Substitutions in a nanobody modelled against a BLUF domain protein

The starting design is a nanobody set against helices and an adjoining loop of a BLUF domain-containing protein from Robiginitomaculaceae. Every structure and binding change here is computed, with none measured in the lab. Residues are numbered sequentially along each chain, not by an antibody scheme.

Target: MPLSQLIYTSTCTAELTPKLSHEMSYQSIQVCQQLGLTGRVFANDITAFAMTEGPTELVKKYYHAVSVDPLVETILLHVDRPIPKREFSDYRVLLNSKERYDYGPAIGVLTPETLEQALPSHPSSRLRIMVEAFKEDVLGVEAI

Starting nanobody: EVQLVESGGGLVQAGGSLRLSCVASGITEPDYGMAWYRQPPGNERDWVATIVSFFPNYADSVKGRFTVSRDNAKNTLYLQMNSLEPEDTATYYCWDKENDIWGQGTLVTVSS

Predicted starting complex, target first:
């Protein structure tokens, strides 16, 4: 079964509150687990950085659904590549949000430490390059 | 060319229910992202609900009272509105994000 890795960034509309962001993150975890998609999402209240991998048709269908979501204002696909094997064992979301809502352990808190712990021990060069390019956008104060 | 036509608006007493429909013509994909917005008299257009594939999401003000759904065989988006309040009075619009097309709107008036 051919596998692909998609790496993309997105921004949300003003309607996406921290509470709704937590709810949507929980929904995405459930769907990705059912579809057999693995990866990581690092996000703050406005911007998301996503690394998603799995069977090529399923990961592309999932990406399309994100791209046409009315709550997504912009989306940019940076990487769309075949991979010989997955780099992640599960699908997780880590949030750097002004507010915290209890959706159980499925949604983690994004910090510099938890970000590094969520990456593979030996990430591919492409994955590391993308993480370094975007990690500050989601870890810190959003650029004005 | 895609066109959206809302219907089902009208006058209803507080606590009542109403079902809005949005019929899409011109062939749309079953998994496209659609939304309901509303514009209260004299105010800006506010988001109500979205549906993309099987993932509905709701504004906090309507959560638990409103349900969005769609019938892909009929190319129709629905908004089931229960426990209506006077604050729900507005013109309701459907929106197709992929084509950036709005319907003409349907007026909902909730009297106390």
């Amino acid at each position: 079964m051919p596998l692909s890795q998609l790496i993309y960034t997105s921004t949300c509309t003003a309607e996406l509150t921290p509470k709704l962001s937590h709810e949507m993150s929980y929904q995405s975890i459930q769907v990705c687990q059912q579809l057999g998609l693995t990866g990581r999402v690092f996000a703050n209240d406005i911007t998301a950085f996503a690394m998603t991998e799995g069977p090529t048709e399923l990961v592309k269908k999932y990406y399309h659904a994100v791209s046409v979501d009315p709550l997504v204002e912009t989306i940019l696909l940076h990487v769309d590549r075949p991979i010989p094997k997955r780099e992640f064992s599960d699908y997780r979301v880590l949030l750097n949000s002004k507010e915290r809502y209890d959706y159980g352990p499925a949604i983690g808190v994004l910090t510099p430490e938890t970000l590094e712990q969520a990456l593979p021990s030996h990430p591919s060069s492409r994955l590391r390059i993308m993480v370094e390019a975007f990690k500050e956008d989601v870890l810190g104060v959003e650029a004005i | 060319e895609v066109q959206l036509v809302e219907s089902g608006g009208g006058l209803v007493q507080a606590g009542g229910s109403l079902r809005l429909s949005c019929v899409a013509s011109g062939i749309t994909e079953p998994d496209y992202g659609m939304a309901w917005y509303r514009q209260p008299p004299g105010n800006e257009r506010d988001w109500v609900a979205t549906i993309v594939s099987f993932f509905p999401n709701y504004a906090d003000s309507v959560k638990g009272r409103f349900t969005v759904s769609r019938d892909n065989a009929k190319n129709t988006l629905y908004l089931q509105m229960n426990s209506l309040e006077p604050e729900d009075t507005a013109t309701y619009y459907c929106w197709d994000k992929e084509n950036d097309i709005w319907g003409q709107g349907t007026l909902v008036t909730v009297s106390s």

The binder's A35 (CDR1), T50 (CDR2) and W95 (CDR3) gather around target P70, while framework W47 covers target E15, L20 and L71. CDR2 residues V52, F55 and N57 lie against the helices. In CDR3, K97 hydrogen-bonds to the target backbone at S67, D69 and V72, and E98 rests on target V68. Binder D31 and K63 form salt bridges with target K61 and E23, respectively.

Do V52T and F55P, both in CDR2, hurt binding?

Prediction: No, they help, and both are kept. Valine touched target A65, V68 and D69, whereas threonine keeps only D69. Proline gives up target V31 and just grazes Q27, while binder F54 gains target V66. These mostly thinner contacts do not explain the gain.

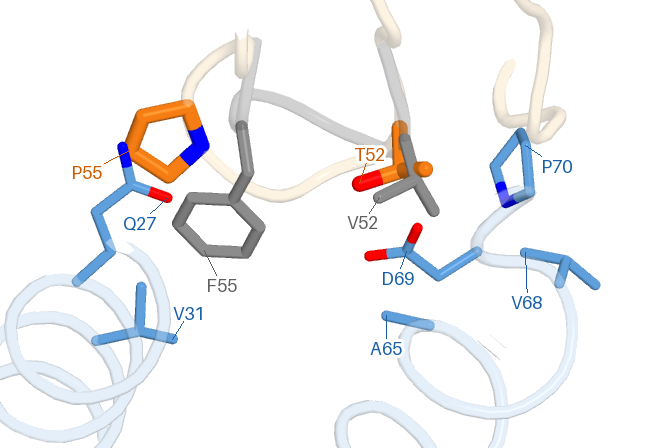
V52T and F55P near target Q27, V31, A65, V68 and D69, with old side chains gray, new ones orange and target residues blue. Throughout, dashed lines are the polar contacts of just the one model drawn; the text goes by what most predictions agree on, which may be fewer bonds.

Would a variant with N57Q and W95M be preferred over the best design so far?

Prediction: No, it does far worse, with no reliable bound pose. N57 lay against target L20 and M24 and hydrogen-bonded to Q27, and W95 covered target P70. A longer amide may misplace that bond, or methionine may poorly replace a broad ring.

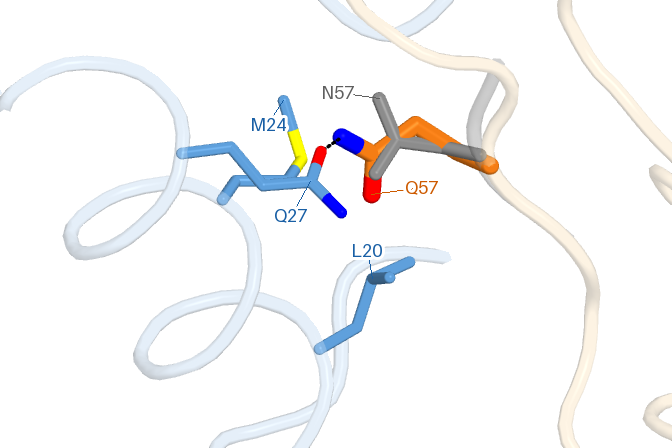
N57Q beside target L20, M24 and Q27.

Would G33K and F54Y be expected to raise or lower binding?

Prediction: Lower it sharply, leaving the binder's placement uncertain. G33 in CDR1 skimmed target V68, and F54 sat among target V31, Y62, A65 and V66. Lysine may not fit where glycine did, and tyrosine would bring a hydroxyl into largely nonpolar surroundings.

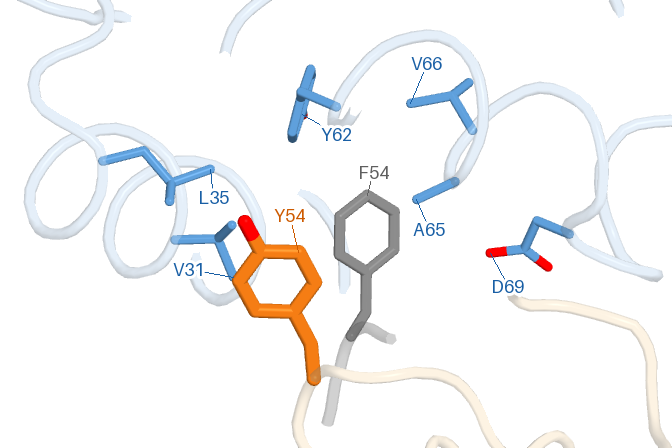
F54Y, overlaid on the earlier pose, among target V31, L35, Y62, A65 and V66.

Do T52I and K97P hurt binding?

Prediction: Yes, badly, and no convincing complex emerges. T52 rested on target D69, and K97 bonded to the backbone of target S67, D69 and V72. Proline cannot donate those hydrogen bonds, which is a plausible cause, though isoleucine's extra bulk could contribute.

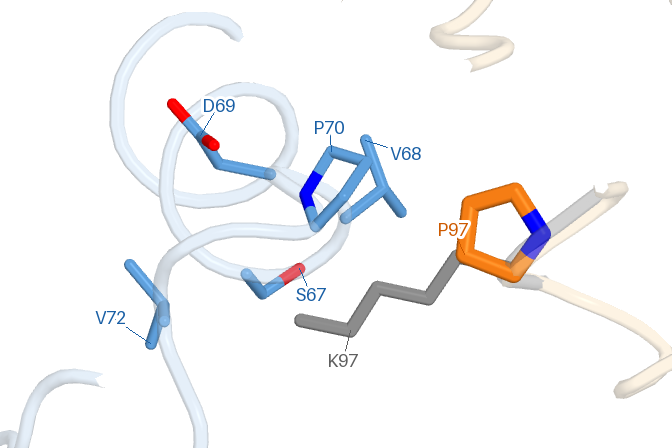
K97P, overlaid on the earlier pose, beside target S67, V68, D69, P70 and V72.

Would a variant with D31N and P55F be preferred for engaging the target?

Prediction: Yes, it binds better, and both carry forward. By now position 31 has no steady target contact, with either side chain. The restored F55 meets target Q27 and V31, and binder F54 trades target V66 for L35. The ring probably covers the helix better than proline, although removing the charge at 31 may also matter.

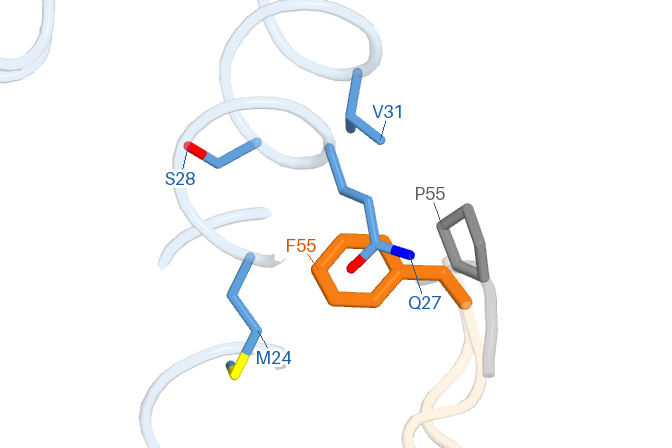
P55F beside target M24, Q27, S28 and V31.

Relative to the best design so far, would N57I and K97I raise or lower binding?

Prediction: Lower it greatly, with no dependable pose. N57 touched target L20 and M24, which might seem to suit isoleucine. At 97, however, a hydrocarbon side chain cannot replace lysine's bonds to the target backbone, and that loss may dominate.

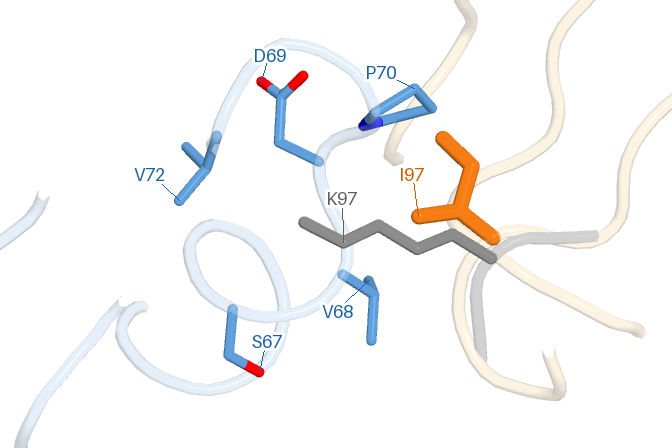
K97I, overlaid on the earlier pose, beside target S67, V68, D69, P70 and V72.

Do F55L and K97Y hurt binding?

Prediction: Yes, severely, and the binder finds no settled position. Leucine offers less surface than the ring that lay on target Q27 and V31. Tyrosine has a hydroxyl, but probably cannot mimic an ammonium group bonding to three target backbone sites at once.

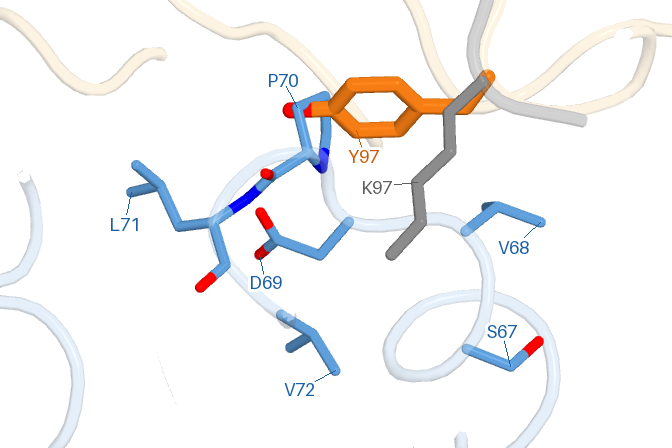
K97Y, overlaid on the earlier pose, beside target S67, V68, D69, P70 and V72.

Would a variant with A35P and S53D be preferred?

Prediction: No, the best design so far binds better. Proline touches target P70 as alanine did, and binder Y37 and W47 join it there. Serine only brushed target A65, whereas D53 forms a salt bridge with target K61. Yet binder T52 and K97 stop packing against target D69, and E98 leaves V68, suggesting a shift that costs more than the bridge repays.

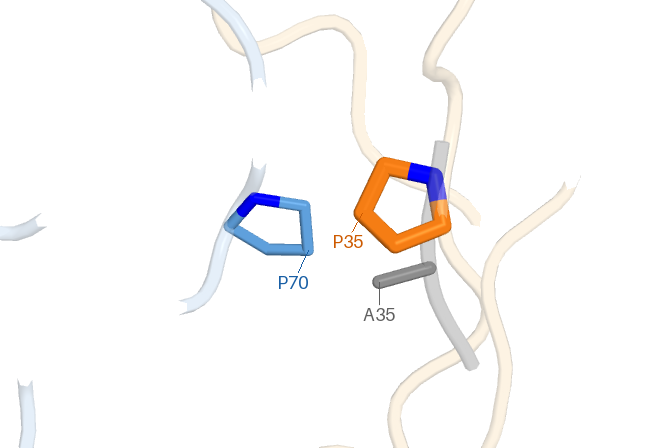
A35P beside target P70.

Would Y32R and P56K be expected to raise or lower binding?

Prediction: Raise it substantially, and both are kept. Position 32 only brushes target V68, before and after. Proline grazed target Q27, but K56 hydrogen-bonds to it through the backbone. Binder F55 gains target S28 and Y62, and N57 gains L71, although K97 loses its bond to S67 and E98 its bond to H64. Removing proline frees a backbone NH and may let CDR2 settle closer, but neither substitution is tested alone.

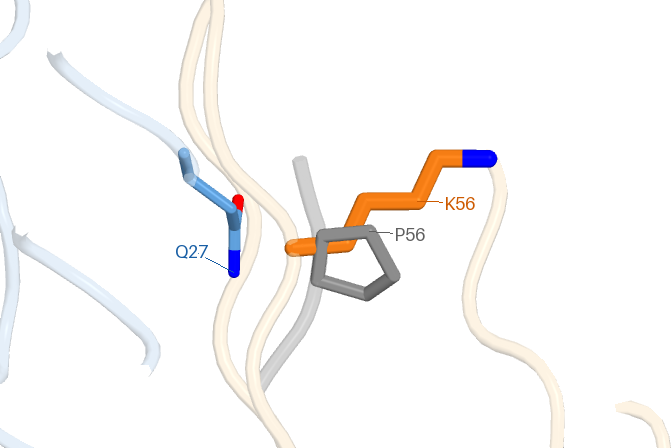
P56K beside target Q27.

Do N57R and E98N hurt binding?

Prediction: Yes, they weaken it. Arginine keeps target M24 and the Q27 bond and adds a salt bridge to D69, but loses L20 and L71. Position 98 stays on target V68. Binder N31 and D60 also gain polar links to target H64 and K19, respectively, so the lost nonpolar packing may matter more than the additions.

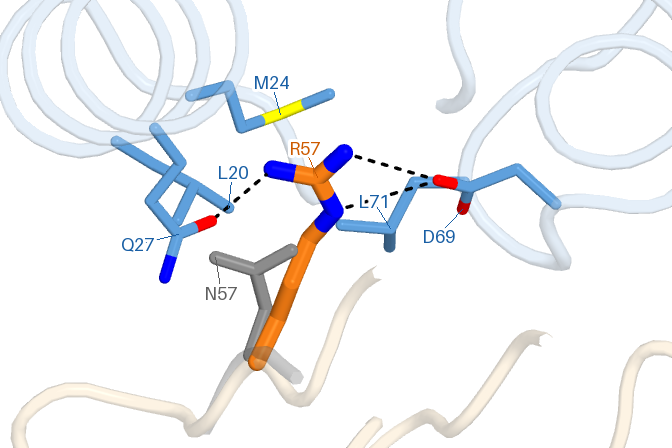
N57R among target L20, M24, Q27, D69 and L71.

Would a variant with A35V and E98Q be preferred?

Prediction: No, the best design so far binds far better. Valine still touches target P70, while glutamine retains only a trace of glutamate's contact with target V68. Such small contact changes leave the size of the drop unexplained. Crowding at 35 or the lost charge at 98 could be involved.

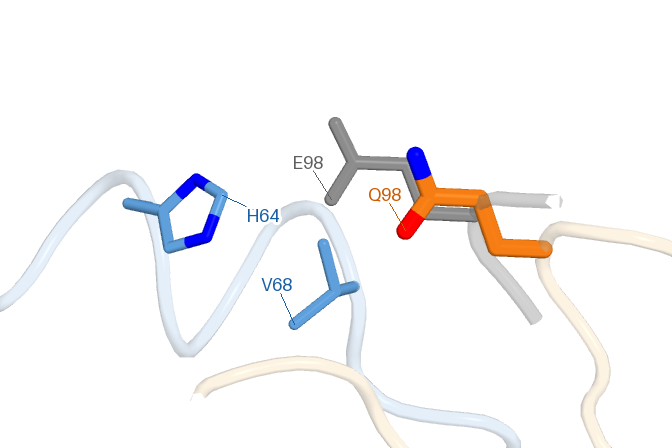
E98Q beside target H64 and V68.

Would F54L and N99S raise or lower binding?

Prediction: Raise it, most likely, and both carry forward. Leucine keeps phenylalanine's contacts with target V31, K61, Y62 and A65, giving up only L35. Position 99 in CDR3 has no lasting target contact either way. The smaller leucine may fit between the helices more comfortably, though an indirect effect of serine remains possible.

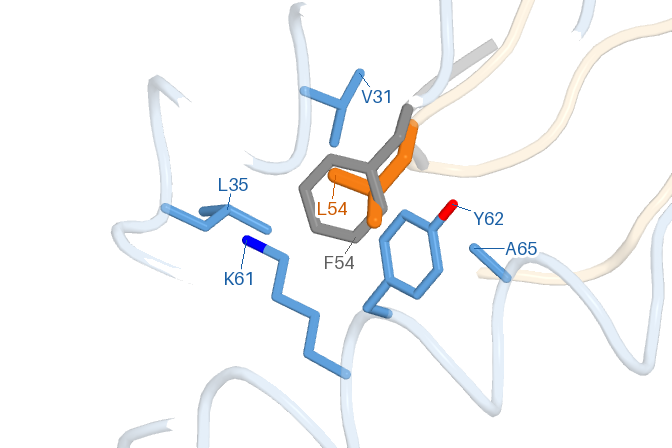
F54L among target V31, L35, K61, Y62 and A65.

Do G33I and T52L hurt binding?

Prediction: Yes, heavily, and no trustworthy pose remains. G33 lay just within reach of target V68 and P70, and T52 rested on V68 and D69. Both substitutions add bulk beside the same stretch of target, where space is probably short.

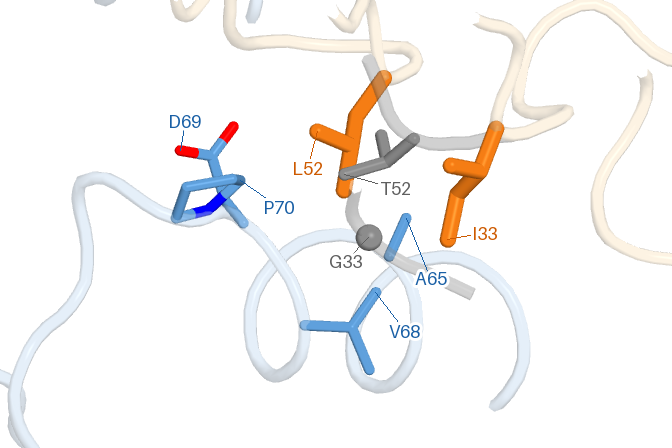
T52L and G33I near target A65, V68, D69 and P70.

Would a variant with T50R and K97R be preferred?

Prediction: No, it binds far worse. R50 keeps threonine's contacts with target P70 and L71 and adds a salt bridge to D69. R97 bonds to the target backbone at D69, V72 and E73, but no longer at S67. Binder T52, L54 and F55 lose target V68, K61 and A65, respectively, so the bulky arginines may push CDR2 out of place.

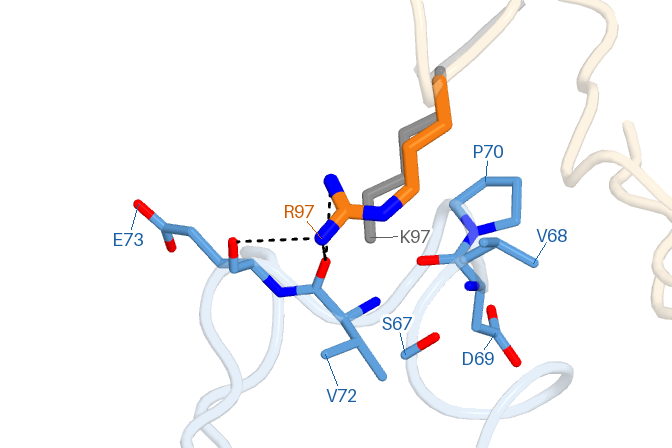
K97R beside target S67, V68, D69, P70, V72 and E73.

Would L54I and F55L be expected to raise or lower binding?

Prediction: Lower it markedly. Isoleucine loses target K61. Leucine at 55 keeps target Q27, A65 and V66 but drops S28, V31 and Y62, and binder N57 slips off target L20. The smaller side chain at 55 and the altered branching at 54 probably fill the space between the helices less well.

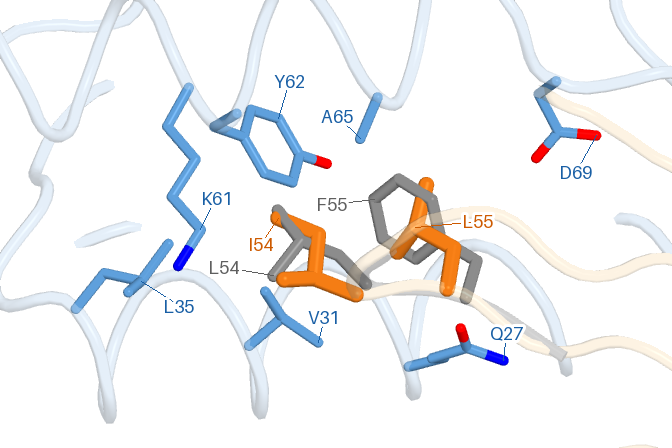
F55L and L54I among target Q27, V31, K61, Y62 and A65.

The best design overall comes from the F54L and N99S step and also carries D31N, Y32R, V52T and P56K. It has a confidently modelled interface and is predicted to bind far better than the start.

Final nanobody: EVQLVESGGGLVQAGGSLRLSCVASGITEPNRGMAWYRQPPGNERDWVATITSLFKNYADSVKGRFTVSRDNAKNTLYLQMNSLEPEDTATYYCWDKESDIWGQGTLVTVSS

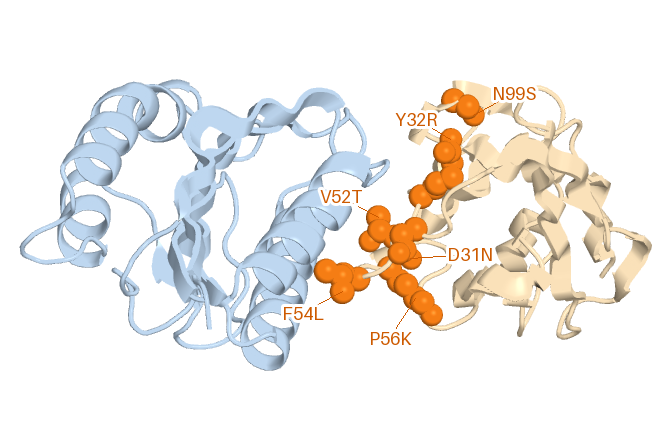
The whole final complex, with the target pale blue, the binder pale orange and side chains that differ from the start as orange spheres.

Because substitutions come in pairs, the preference at any one position is an inference. Against the target's helices, the predictions favor leucine at binder position 54, phenylalanine at 55, a non-proline residue such as lysine at 56 for a backbone bond to target Q27, and asparagine at 57. Around target P70 and L71, they favor small A35 and T50 alongside broad W47 and W95. Binder K97 supplies the hydrogen bonds to the target backbone, and every variant replacing it fares far worse. At the edge, binder D60 and K63 pair with target K19 and E23.

The predictions argue against added bulk at binder positions 33, 35, 50 and 52, against leucine at 55, and against neutral amides in place of E98. Above all, they favor close packing over new salt bridges that come at its expense.